Designing a minibinder against ribosomal protein uL29

The target is large ribosomal subunit protein uL29 from the Parcubacteria group: MKNKELKVKTDQELELSLKEFREKLRKLNFDLAEKKLKNVGEISESRKTIARILTLFRQRAKEGQVLLRKNASEGQAILNKQHGKK

The starting binder has 91 residues: SKAKKEMNKFIDNLNEAPEKAKKENFEKLMKETGGKYEDDIREHLESVSAIITITIAKKVLKGEIKTTEQMLEFVKKNSEARAKSFLKELQ

The predicted pose of the binder on its target:
């Protein structure tokens, strides 16, 4: 799967995709070991897709930390408003 | 400001706790697998560290995690659950 398709996914969709590609890779490796794998290139493509998803997660984790720091002063004010309105 | 200093302290813990959990879970998974799946384990734990960080950021903004203690407990429980699930996938 290409970066363009992955970048539009939500974090939850990416996590599901990561699980799916890991399961696919495990099956491909099993089929290879049993000499049943027709397209060995699928292993390489699945590994590339997994690596792309991991890179996106690292980037999004960094963006999340930046967002928390940006909202440090404002984040406390938002939490206080929620308590006051309960 | 006080609120800014507390958030920076929380973020410092958020950077450290997933890395500590990654190291601990790496040692556990390597022991339990007899060292067979090192690259798969490293890849898995890198993904978990990033996913936990993203998830905590979202939970803090939603008000679901409010303290460092809550964050540390989430990291511990979530990372351990994911390590157990991953061990089942390897076996």

The target's site is largely helical. It includes a charged stretch from Asp11 to Arg26, a more hydrophobic surface running through Leu54, Phe57, Ala61 and Leu68, and a loop containing Ile78 to Asn80. The binder's second helix lies along this site, flanked by its first and third. All structures and binding outcomes here are computed predictions, not measurements. Each step alters the current lead, the best design so far.

1. The binder's Asn13, in helix 1, has no steady contact with the target. Would N13E hurt the binder's grip? Result: No, it is predicted to improve it, and the substitution is kept. Glu13 makes no steady contact either. Elsewhere, the binder's Met7 and Phe10 settle against target Leu79, while its Asp12 loses a salt bridge to target Arg69. Any benefit seems indirect, and the contacts do not establish its cause.

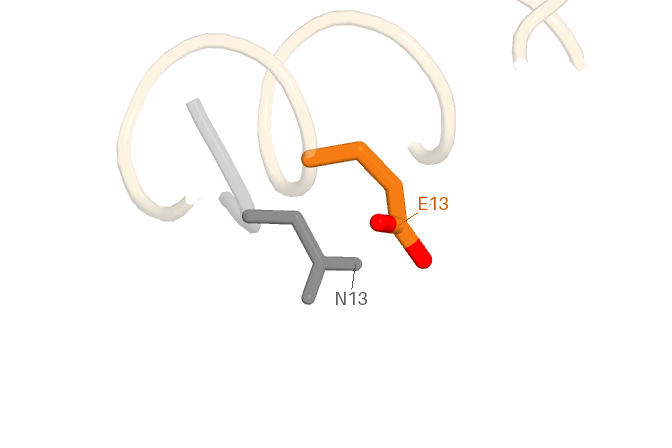
N13E, with the old side chain gray and the new one orange; target residues, blue in these close-ups, are too distant to appear. Throughout, dashed lines are the polar contacts of just the one model drawn; the text counts only contacts that most of the models share.

2. The binder's Val60, in helix 2, rests against target Leu68 and Ile78. Would V60I make a stronger or a weaker candidate? Result: Far weaker, the prediction suggests, so valine stays. Ile60 retains only Leu68. The binder's Met7 also loses target Leu68 and Ile78, and its Leu61 loses target Leu67. The extra methyl group probably crowds a closely fitted hydrophobic cluster.

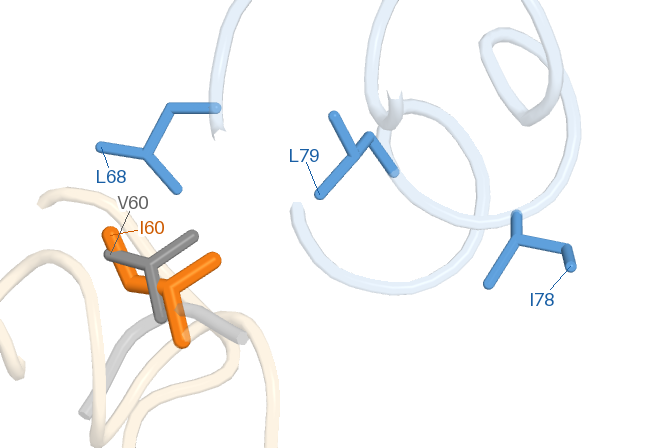
V60I with target Leu68, Ile78 and Leu79.

3. The binder's Ala50, in helix 2, touches target Phe57 and Arg58. Where does A50L land relative to the current lead? Result: Above it in predicted binding, so it is carried forward. Leu50 has the same partners, and likely covers more of the aromatic ring and the arginine's aliphatic stem. The gain comes despite lost packing between binder Glu43 and target Ile50, and between binder Thr53 and target Gln65.

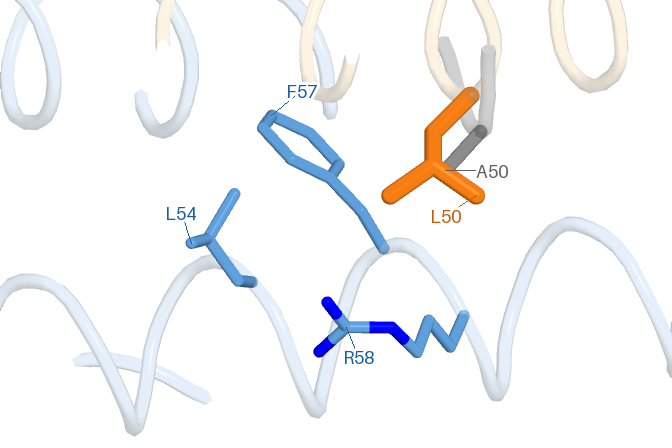
A50L with target Leu54, Phe57 and Arg58.

4. The binder's Ser47, in helix 2, forms a hydrogen bond with target Arg22. What does S47A do to affinity? Result: Predicted affinity is about unchanged, and serine stays. Ala47 gives up the bond and only grazes target Leu18 and Leu54. The hydroxyl may be worth little because water competes for it, or alanine's preference for helices may offset its loss.

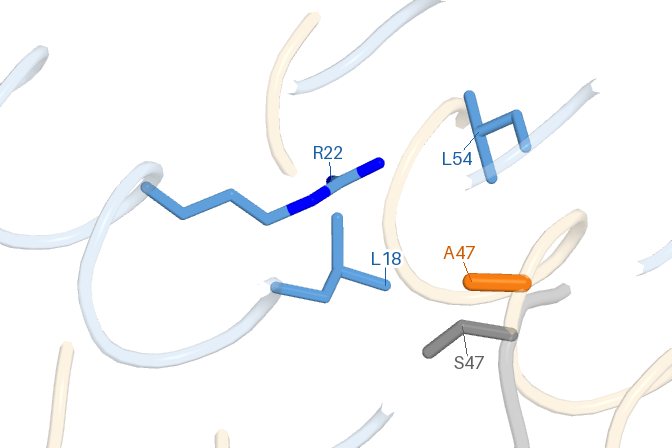
S47A with target Leu18, Arg22 and Leu54.

5. The binder's Phe10, in helix 1, leans on target Leu79. With F10T, would the complex be more or less stable? Result: About equally stable in the model, so the change is not adopted. Thr10 touches both Ile78 and Leu79, and the binder's Ile11, Leu14 and Val60 gain contacts with that loop. However, binder Met7 loses target Leu68, and binder Thr53 loses target Ala61. The packing seems to rearrange around the smaller residue without net gain.

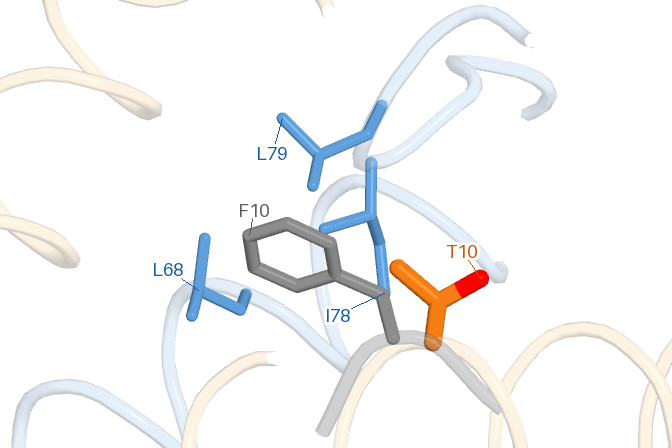
F10T with target Leu68, Ile78 and Leu79.

6. In the binder's helix 2, Asp40 just brushes target Arg26, and Ile56 has no steady target contact. Would D40E and I56V together loosen the binder's hold? Result: No, binding is expected to hold steady, and neither is kept. The longer Glu40 packs against Arg26 and forms a salt bridge, while Val56 remains out of contact. Binder Lys66 also gains a backbone hydrogen bond with target Asn80. The new bridge may be too exposed to matter, but the two substitutions' effects cannot be separated.

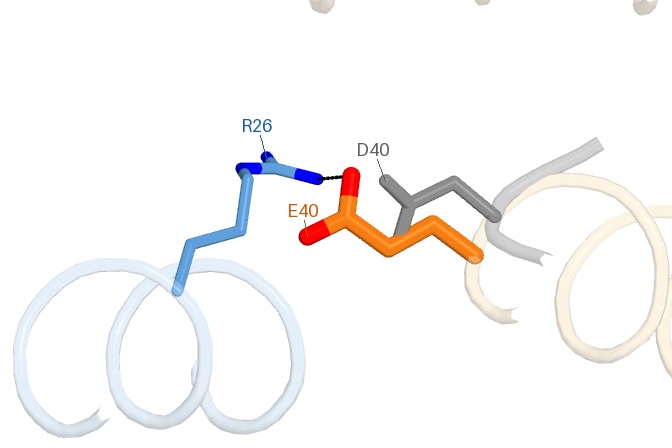
D40E with target Arg26.

7. The binder's Ile11, in helix 1, sits against target Gln65, Leu68 and Arg69. Is I11V a stronger or a weaker candidate? Result: Neither; it is predicted to be equivalent, and isoleucine stays. Val11 keeps all three partners, while binder Asp12 regains its bridge to target Arg69 and binder Thr53 regains target Gln65. A smaller branched side chain apparently suffices.

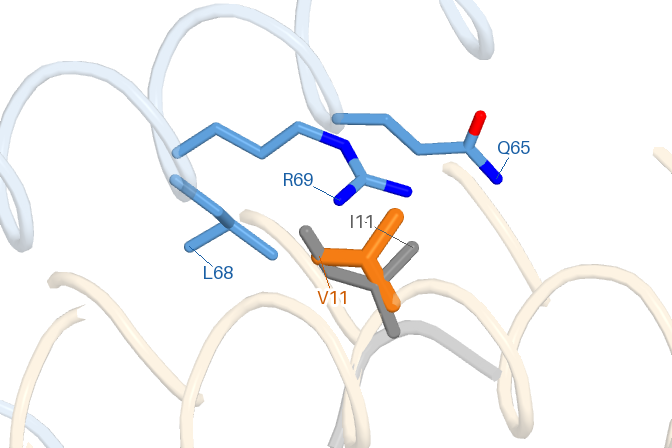
I11V with target Gln65, Leu68 and Arg69.

8. The binder's Asn15, in helix 1, is hydrogen bonded to target Gln65. How does N15L compare with the current lead? Result: On par in predicted binding, so the lead stands. Leu15 packs against Gln65 instead. The bridge from binder Asp12 to target Arg69 appears, and binder Leu14 takes over from Met7 against target Leu68. Nonpolar contact seems a fair exchange for the hydrogen bond.

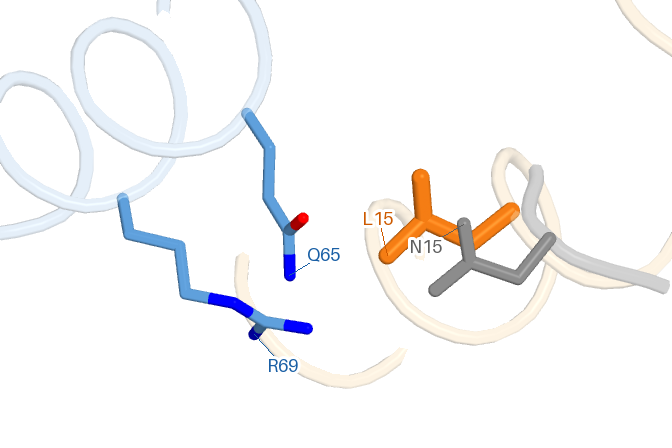
N15L with target Gln65 and Arg69.

9. The binder's Ile51, in helix 2, lies against target Glu15 and Phe57. What does I51T do to affinity? Result: The prediction leaves it about where it was, and isoleucine stays. Thr51 keeps both partners. Binder Glu43 regains target Ile50, and binder Lys66 forms the backbone bond with target Asn80. Threonine is branched like isoleucine but partly polar, which plausibly suits a spot between a carboxylate and a ring.

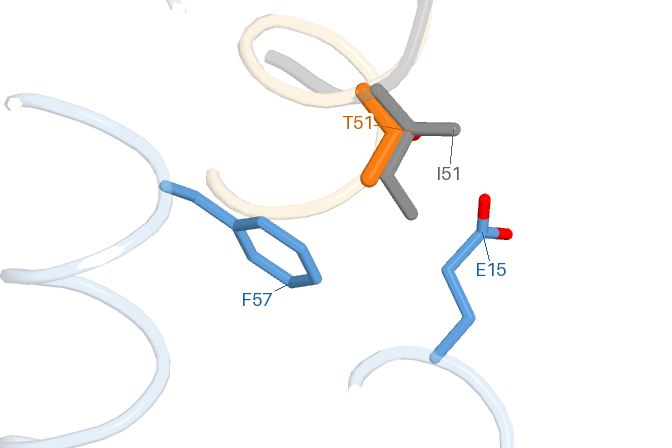
I51T with target Glu15 and Phe57.

10. In the binder's helix 2, His44 only skims target Arg22, and Glu46 forms a salt bridge with target Arg58. Would H44F and E46L together make the complex more or less stable? Result: More stable, by prediction, and both enter the current lead. Phe44 packs against Arg22, whereas Leu46 gives up the bridge and makes only glancing contact with target Leu54 and Arg58. The backbone bond from binder Lys66 to target Asn80 also appears. An aromatic ring is a good partner for arginine's flat, charged end, but this step alone cannot assign the credit.

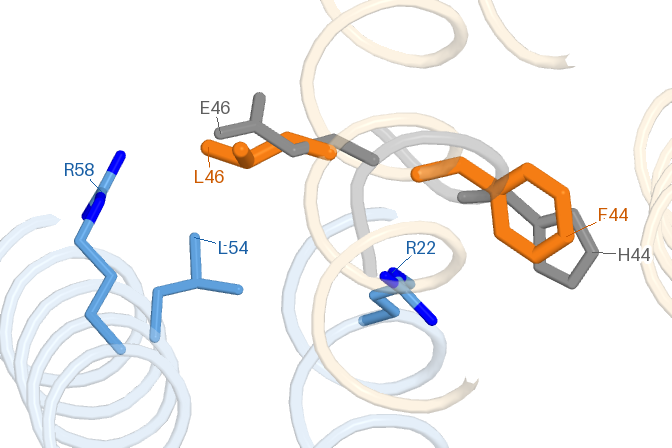
H44F and E46L with target Arg22, Leu54 and Arg58.

11. The binder's Lys58, in helix 2, forms a salt bridge with target Asp11. Would K58S hurt the binder's grip? Result: No, modelled binding holds steady, and lysine is retained. Ser58 has no steady target contact. The bridge probably contributes little, as is common for charge pairs at the wet rim of an interface.

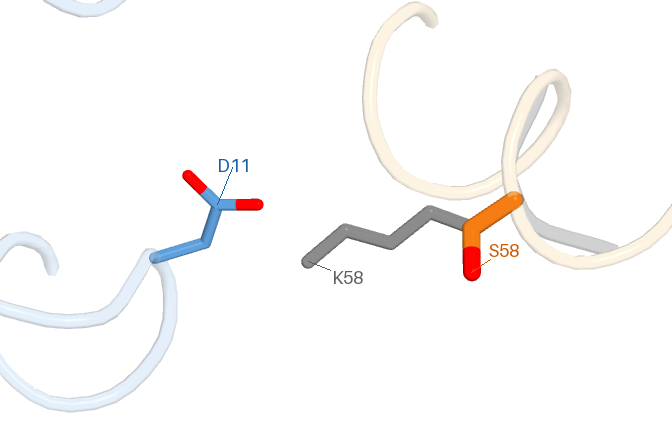
K58S with target Asp11.

12. The binder's Lys9, in helix 1, makes no lasting contact with the target. Would K9L be a stronger or a weaker candidate? Result: Neither, according to the prediction, so it is set aside. Leu9 also finds no partner, although binder Asn8 gains a hydrogen bond to target Arg69. Added hydrophobicity presumably offers little without a surface to cover.

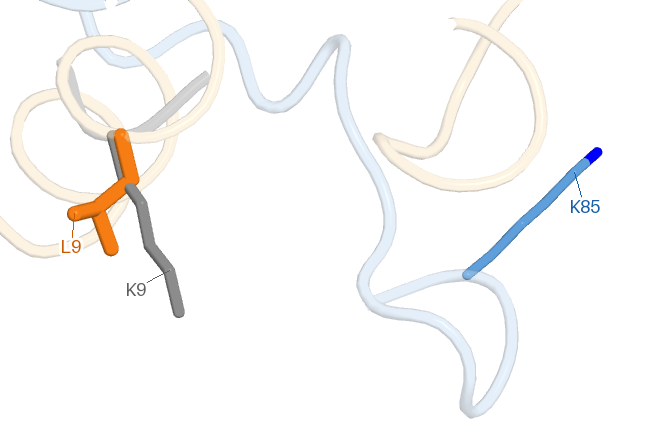
K9L with target Lys85.

13. The binder's Ala57, in helix 2, nestles against target Gly64 and Leu68. Where does A57I land relative to the current lead? Result: Level with it in predicted binding, and alanine stays. Ile57 adds target Ala61 and Gln65 to those partners. Binder Asn8 bonds to target Arg69 and binder Ile11 reaches target Gln65, but binder Thr53 loses Ala61. There seems to be room here, though the bulk may partly displace a neighbour's packing.

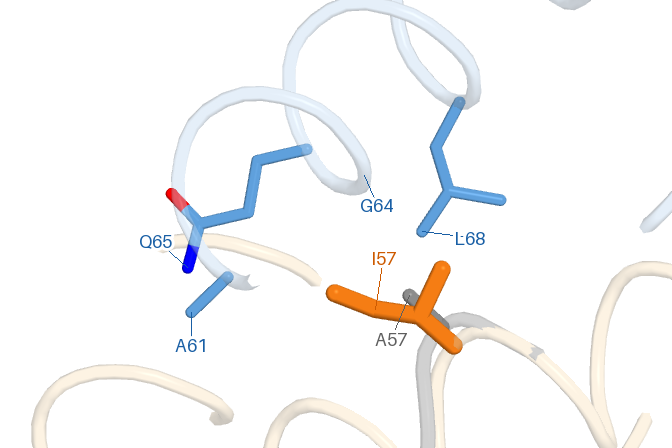
A57I with target Ala61, Gly64, Gln65 and Leu68.

14. The binder's Gln70, in helix 3, has no steady target partner. What does Q70E do to affinity? Result: It is predicted to have little effect, and glutamine stays. Glu70 has no partner either, so its charge is probably too remote to help.

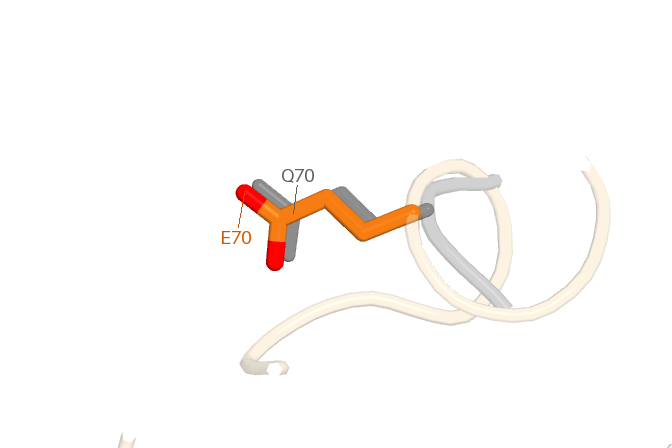
Q70E, with no target residue near enough to draw.

15. The binder's Lys66, in a loop, packs against target Asn80 and shares a backbone hydrogen bond with it. With K66Y, would the complex be more or less stable? Result: Less stable in the model, so lysine stays. Tyr66 loses both interactions and rests on target His83. New contacts from binder Asn8 to target Arg69 and binder Thr53 to target Gln65 do not compensate. The bulky ring may push the loops out of register, although the backbone bond may not be the whole explanation, since gaining it brings no improvement in steps 6 and 9.

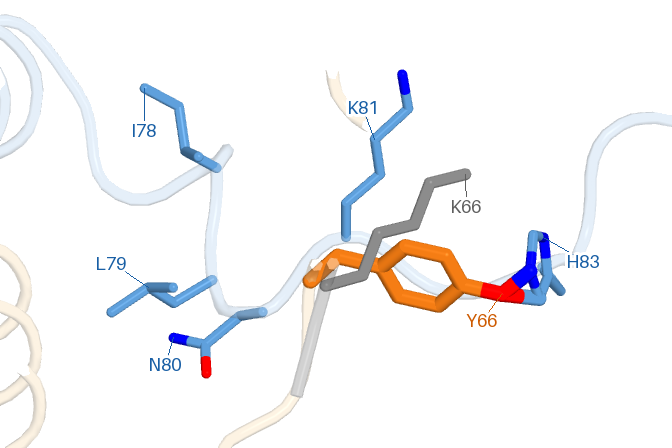
K66Y with target Ile78, Leu79, Asn80, Lys81 and His83.

16. The binder's Leu46, in helix 2, lightly touches target Leu54 and Arg58. Would the reversal L46E weaken the binder's hold? Result: No, predicted binding stays about the same, and leucine remains. Glu46 restores the salt bridge with Arg58. Because either residue serves here, the gain in step 10 most likely comes from the binder's Phe44.

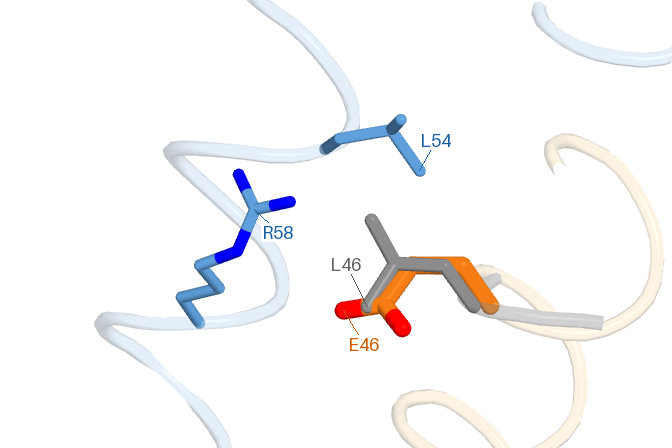
L46E with target Leu54 and Arg58.

The best design carries N13E, H44F, E46L and A50L. It is predicted to bind far better than the start, with a confidently modelled interface: SKAKKEMNKFIDELNEAPEKAKKENFEKLMKETGGKYEDDIREFLLSVSLIITITIAKKVLKGEIKTTEQMLEFVKKNSEARAKSFLKELQ

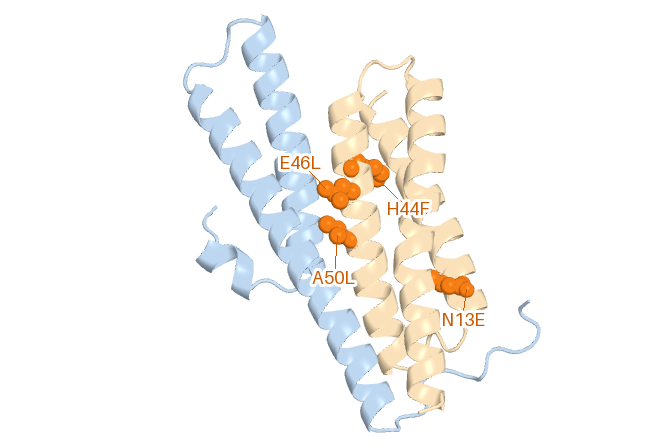
The final complex, with the target pale blue, the binder pale orange and the substituted side chains as orange spheres.

Against this target, the predictions favor well-fitted nonpolar packing along the binder's helix 2: leucine at 50 against target Phe57 and Arg58, and probably phenylalanine at 44 against target Arg22. The binder's Met7, Ile11, Val60 and Leu61 gather around target Leu68, while its Ile54 covers target Phe57, Arg60 and Ala61. Of these, positions 7, 54 and 61 are untested. The predictions also favor lysine at binder position 66, beside target Asn80, and glutamate at 13, for unclear reasons.

Binder positions 10, 11, 51 and 57 tolerate the size changes tried, and the polar bonds at 15, 46, 47 and 58 each appear dispensable. The substitutions to avoid are tyrosine at 66 and, above all, isoleucine at 60, where even one extra methyl group carries a large predicted cost.